# Editing a nanobody against nucleoside 2-deoxyribosyltransferase

The target is nucleoside 2-deoxyribosyltransferase from Bacteria candidate phyla.

Target sequence: MPTIAICSSADFYEQVNEIADQLTELGYTPIVPHTAKVMKESGDYEVSHYKTWFDNADNYNKKAELMTKHFKEIEKSDSILVVNEAKHGIPNYIGPNVLMEMAIAFYLGKPIYILNELPENSAFEEELKGFMPTVLGGQLEAIQ

Starting nanobody, numbered sequentially: EVQLVESGGGLVQAGGSLRLSCVASGITISNDQLAWYRQPPGNERDWVATIGTGGADYADSVKGRFTVSRDNAKNTLYLQMNSLEPEDTATYYCWDMDHIIWGQGTLVTVSS

The two are predicted to dock like this:
Amino acid sequence: MPTIAICSSADFYEQVNEIADQLTELGYTPIVPHTAKVMKESGDYEVSHYKTWFDNADNYNKKAELMTKHFKEIEKSDSILVVNEAKHGIPNYIGPNVLMEMAIAFYLGKPIYILNELPENSAFEEELKGFMPTVLGGQLEAIQ
Amino acid sequence: EVQLVESGGGLVQAGGSLRLSCVASGITISNDQLAWYRQPPGNERDWVATIGTGGADYADSVKGRFTVSRDNAKNTLYLQMNSLEPEDTATYYCWDMDHIIWGQGTLVTVSS
Repeated sequence: MPTIAICSSADFYEQVNEIADQLTELGYTPIVPHTAKVMKESGDYEVSHYKTWFDNADNYNKKAELMTKHFKEIEKSDSILVVNEAKHGIPNYIGPNVLMEMAIAFYLGKPIYILNELPENSAFEEELKGFMPTVLGGQLEAIQ
Repeated sequence: EVQLVESGGGLVQAGGSLRLSCVASGITISNDQLAWYRQPPGNERDWVATIGTGGADYADSVKGRFTVSRDNAKNTLYLQMNSLEPEDTATYYCWDMDHIIWGQGTLVTVSS
């Protein structure tokens, strides 16, 4: 079964869990971010309840651990799916964590699927286009 | 066997204090993200506080009254609850976010 690592702002993790179920029905093995699994088990999708790193360098060890874990999940996957929904009125939102994950997938030669259109007026427009992602137009069935 | 066991709940009068404990066995919680949730009677489970290795954050309704802490030598998470109000009446659960394990809960009843 092809594996797909899901990359998303934590704001979309409720949708990510739903999309993972849909990917499974389509015959893929989705790899869901750790915190999305934690949120599913708690039923609490408020992102601020899961962040404990602060303005102390020692507090960022957990952030680094989570980033490393997800980069390793991308490395083990066949492809990635970027879930880019609207955040605070910004459509098709891609933040810096997802940009870094796309860069990892790009460097490793992994296909990059993006659920919705590329964000307009993004500070990262050239980088996003340079990754040559496959835009699905909201249709998970378009994954190859 | 891996489990989290809460204790220290009970009946207390408004304005009183309680200290809840959550003892972990079968896992080490020293580097984990941990939380307290509570479920008032007939209601959904609500977030109370989260503690990581370097700090904690609290729901607005308990900020200044509740303090979360841990003792790594005892593999135990604590919730100190001061200035209790009837609205604090709930079953309190500890939650390990790294291992994705809930405790079984301890009931706190605050009488007016």

All structures and binding effects here are computed rather than measured, and may be mistaken.

## D57Y

Q: Does the D57Y variant, in CDR2, improve binding to the target?

A: No, it is a predicted regression. The binder's Asp57 only grazes target Ser48, whereas tyrosine packs against target Thr52 and Asp55 and hydrogen-bonds to the Thr52 backbone. Binder Thr50 loses its own packing there, which may outweigh the gains. The starting design remains the baseline.

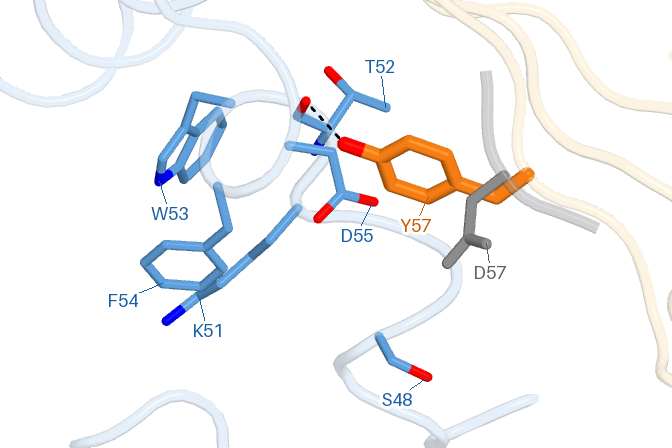
D57Y near target Thr52 and Asp55, with the old side chain gray, the new one orange and target residues blue. Dashes in these pictures mark polar contacts in a single prediction; the text follows the consensus of the predictions, so the two can differ.

## Q33T

Q: True or false: with Q33T, in CDR1, the nanobody no longer binds as well as the baseline?

A: False; it is predicted to bind about as well. Threonine gives up glutamine's hydrogen bond to the target's Tyr50 backbone and most contact with its Lys62, so these interactions seem dispensable.

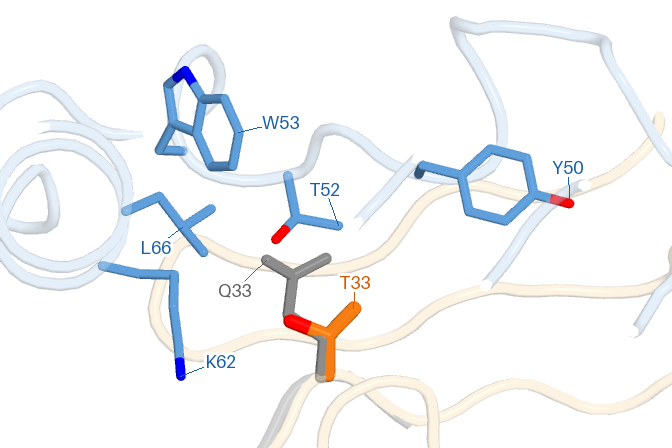
Q33T near target Tyr50 and Lys62.

## N31S

Q: Would N31S, in CDR1, strengthen the nanobody's grip?

A: No, modelled binding stays roughly where it was. Both residues hydrogen-bond to target Lys62 through their backbone, so the side chain probably matters little.

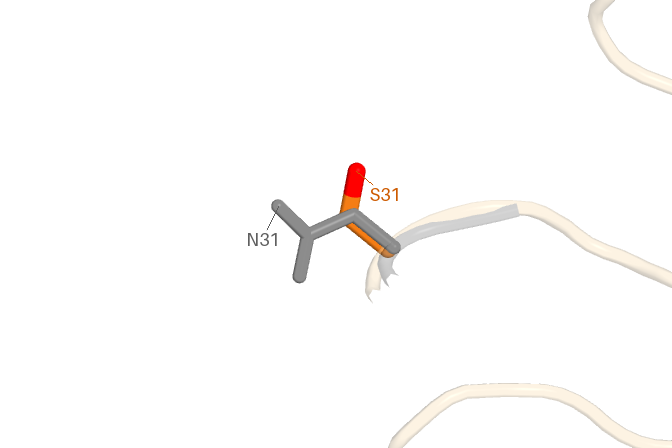
N31S, with no target residue close enough to draw.

## I100A

Q: Good or bad for binding: I100A, in CDR3?

A: Very bad, by prediction. Isoleucine lies against the target's helical His34, Val38 and Glu41, while alanine merely brushes Glu41. Lost nonpolar packing is the likely cause, though binder Asn31 also loses its bond to target Lys62.

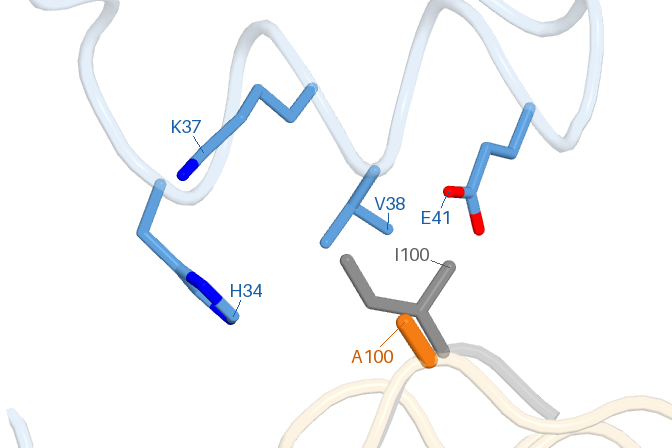
I100A near target His34, Val38 and Glu41.

## T50V

Q: Is binding enhanced by T50V, in CDR2?

A: Yes, predicted binding is enhanced. Replacing threonine's hydroxyl with a methyl removes a hydrogen bond to the target's His49 backbone but preserves packing against its Thr52. Binder Gln33 gains a hydrogen bond to that same threonine, which may contribute. T50V joins the baseline.

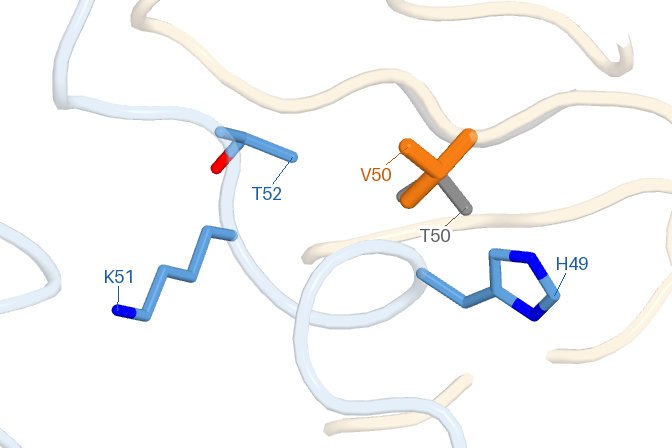
T50V near target His49 and Thr52.

## W95M

Q: Briefly: W95M, in CDR3, and binding?

A: It improves computed binding. Methionine keeps tryptophan's contacts with target Val38 and Glu41 and adds Ser42. Binder Trp102 now packs against and hydrogen-bonds to target Glu41, suggesting that a slimmer, flexible neighbor lets it settle closer. W95M is carried forward.

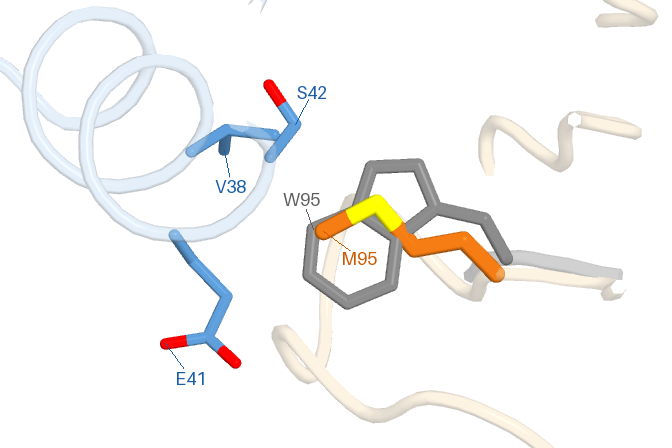
W95M near target Val38, Glu41 and Ser42.

## G52S

Q: Does the G52S variant, in CDR2, represent an improvement?

A: No, predicted binding regresses. Glycine hardly reaches target Thr52, while serine packs against it and forms a hydrogen bond. However, binder Gln33 loses its bond to that residue and its packing against target Lys62, apparently a poor trade.

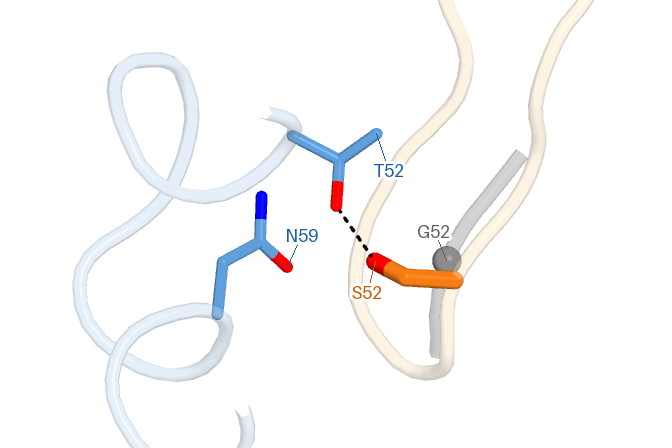
G52S near target Thr52 and Asn59.

## G54Q

Q: True or false: with G54Q, in CDR2, binding falls below the baseline?

A: False; expected binding is about equal. Glycine skims target Asn56 and Asn59. Glutamine hydrogen-bonds to the latter only through its backbone, so the added side chain seems to offer little.

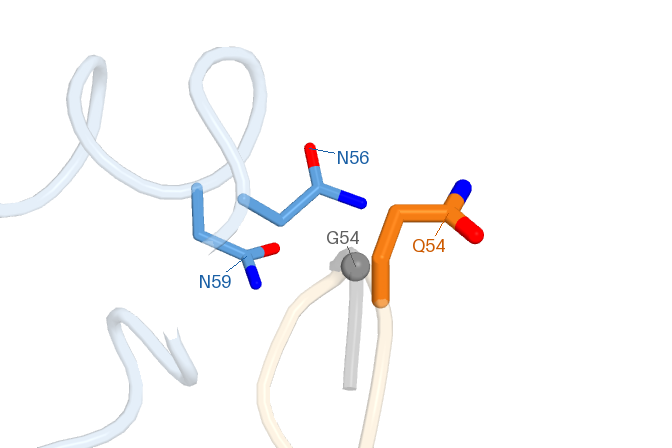
G54Q near target Asn56 and Asn59.

## I100H

Q: Would I100H strengthen the hold on the target?

A: No, it greatly weakens the predicted grip. Histidine retains isoleucine's packing against target His34, Lys37, Val38 and Glu41, even adding hydrogen bonds to His34 and Glu41. But binder Met95 loses packing against target Glu41 and Ser42, and binder Trp102 loses its hydrogen bond. A polar ring probably disturbs the fit of this whole cluster.

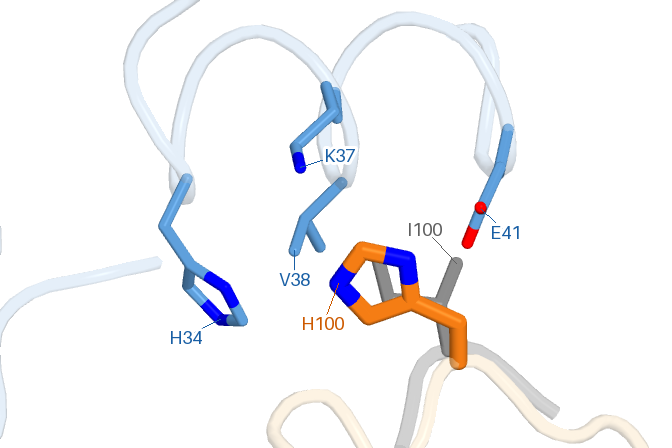
I100H near target His34, Lys37, Val38 and Glu41.

## G54I

Q: Good or bad for binding: G54I?

A: Neither, in the prediction. Where glycine makes only glancing contact, isoleucine rests against target Asn56 and Asp58, and its backbone bonds to target Asn59. The extra contacts do not explain the unchanged result.

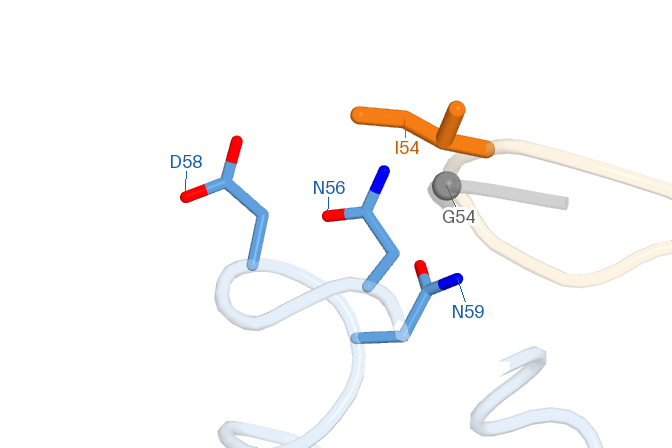
G54I near target Asn56, Asp58 and Asn59.

## G55D

Q: Is binding enhanced by G55D, in CDR2?

A: No, modelled binding is essentially unaltered. Glycine scarcely meets target Asn59, while aspartate hydrogen-bonds to it and packs against both it and target Thr52. The cost of stripping water from a charged group may cancel the gain.

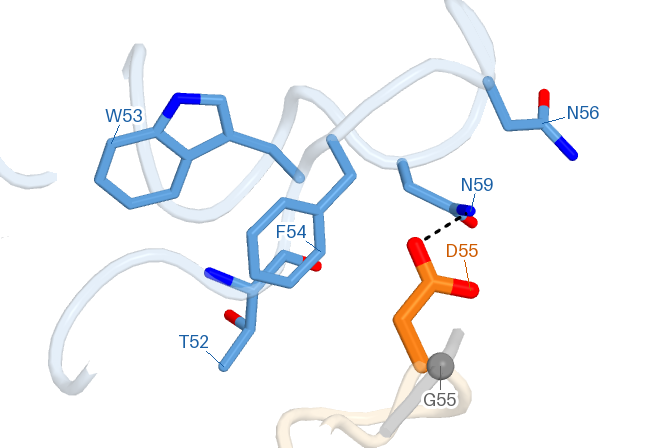
G55D near target Thr52 and Asn59.

## Q33D

Q: Briefly: Q33D and binding?

A: It severely impairs predicted binding. Baseline Gln33 contacts target Tyr50, Thr52 and Lys62, but the variant cannot be placed reliably, so its contacts are unknown. Since threonine is tolerated in the starting design, negative charge is a likelier cause than shorter reach.

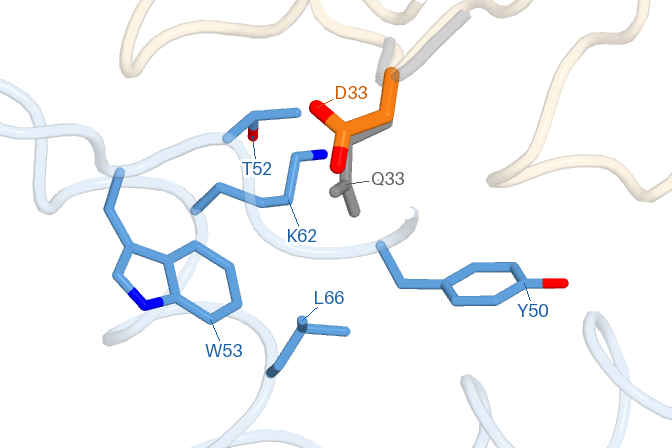
Q33D laid onto the earlier design's pose, near target Tyr50, Thr52 and Lys62.

## D98E

Q: Does the D98E variant, in CDR3, improve binding?

A: No, predicted binding is neither better nor worse. Aspartate forms a salt bridge with target Lys62 but sits near the negative target Glu65. Glutamate leaves both, and its backbone bonds to target His34. Lost attraction and relieved repulsion may balance, although contacts elsewhere shift too.

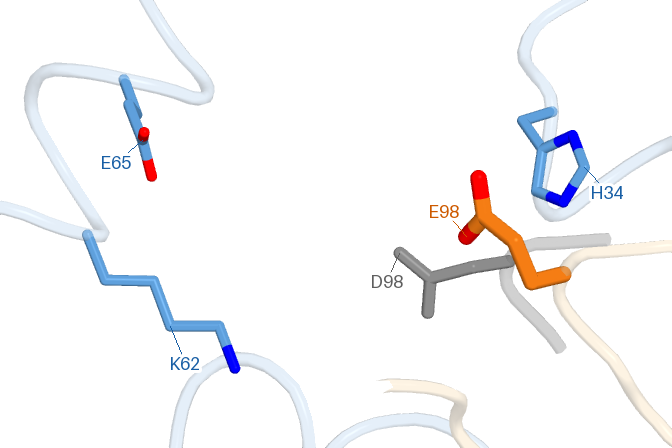
D98E near target His34, Lys62 and Glu65.

## D57N

Q: True or false: with D57N, the nanobody binds less well than the baseline?

A: False; computed binding holds level. Both side chains only graze target Ser48, so charge seems unimportant here. New backbone hydrogen bonds elsewhere in CDR2 bring no evident benefit.

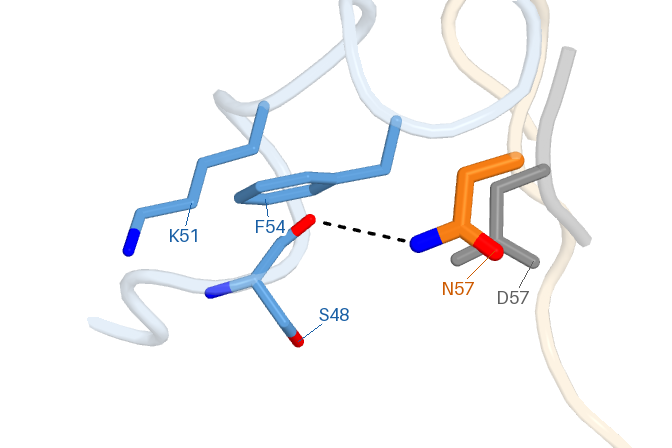
D57N near target Ser48 and Phe54.

## D57H

Q: Would D57H tighten the grip?

A: No, predicted binding stays about the same. Aspartate brushes target Ser48 and Phe54, and histidine brushes target Ser48, Lys51 and Asp55. This position appears to tolerate residues that stay at the interface's edge, unlike the bulkier tyrosine.

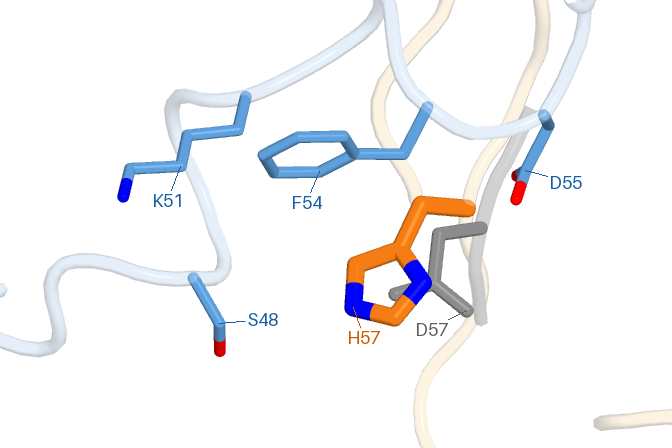
D57H near target Ser48, Lys51 and Asp55.

## G52N

Q: Good or bad for binding: G52N?

A: Good, as modelled. Unlike glycine, asparagine hydrogen-bonds to the target's Thr52 backbone and packs against its Phe54, a ring that binder Val50 now meets too. Binder Gln33 trades its earlier contacts for a bond to the target's Lys51 backbone, and binder Thr53 bonds to target Asn59. Reaching Phe54 may be what separates asparagine from serine. G52N joins the baseline.

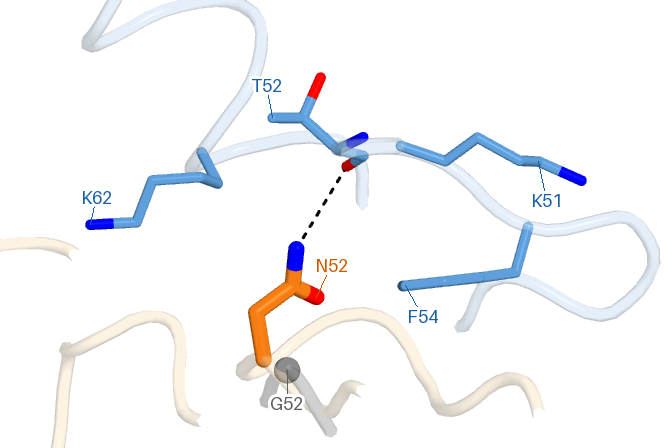
G52N near target Lys51, Thr52 and Phe54.

## A56Y

Q: Is binding enhanced by A56Y, in CDR2?

A: No, predicted binding is diminished. Tyrosine, like alanine, only skims target Phe54, while binder Asn31, Gln33 and Asn52 lose their hydrogen bonds to the target. The added bulk may shift the loops without adding useful contact.

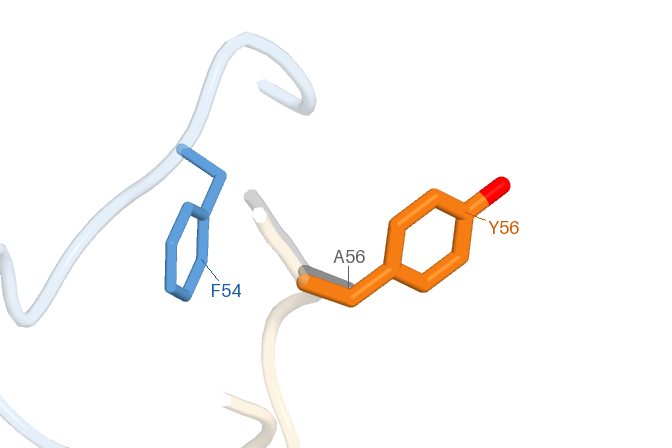
A56Y near target Phe54.

## G54F

Q: Briefly: G54F and binding?

A: It impairs expected binding. In this baseline, binder Gly54 bonds backbone to backbone with target Asp58. Phenylalanine replaces that with packing against target Asp58, Asn59 and Lys62, and binder Asn31, Gln33 and Asn52 lose their bonds. Glutamine and isoleucine are tolerated before G52N, so either the large ring or the changed baseline could be responsible.

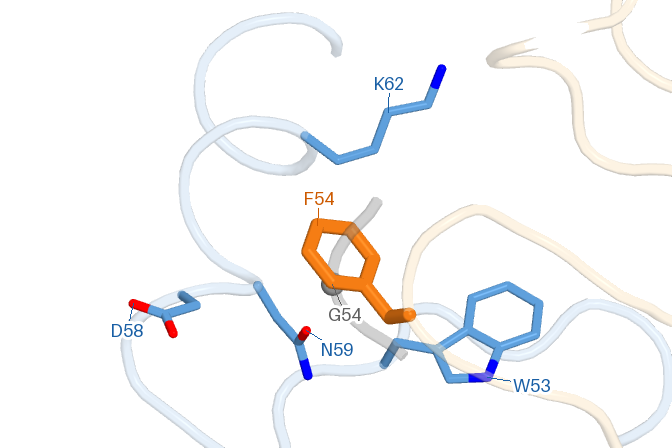
G54F near target Asp58, Asn59 and Lys62.

## T50V, G52N and W95M together

The best design carries these three edits and is predicted to bind far better than the start, with a confidently modelled interface.

Final sequence: EVQLVESGGGLVQAGGSLRLSCVASGITISNDQLAWYRQPPGNERDWVAVINTGGADYADSVKGRFTVSRDNAKNTLYLQMNSLEPEDTATYYCMDMDHIIWGQGTLVTVSS

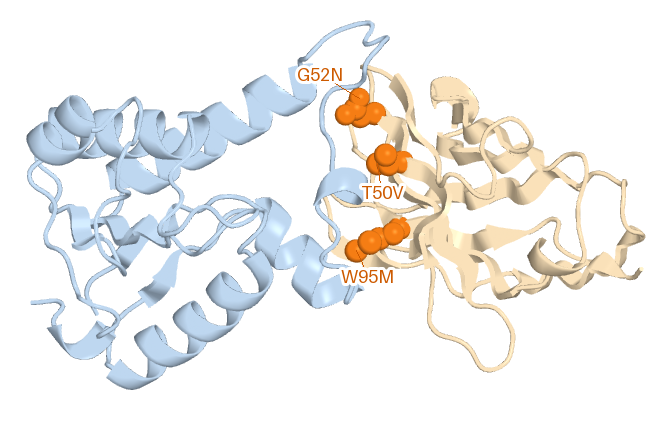
The final complex, with the target pale blue, the binder pale orange and the T50V, G52N and W95M side chains as orange spheres.

Against the target's helical surface from His34 to Ser42, the predictions favor nonpolar binder side chains: a flexible Met95 and a branched Ile100, alongside the unedited Met97 and Trp102. At the target's Thr52 and Phe54 loop, they favor a small nonpolar Val50 and an Asn52 that can both hydrogen-bond and pack. The binder's framework Tyr37 and Trp47 add contacts with target Asp44 and His49, respectively, though neither is varied.

The predictions most strongly disfavor alanine or histidine at binder position 100 and aspartate at 33. They also count against serine at 52, phenylalanine at 54 and tyrosine at 56 or 57. Several of these add local contacts while neighbors lose theirs, so the favored edits are those that suit the interface as a whole.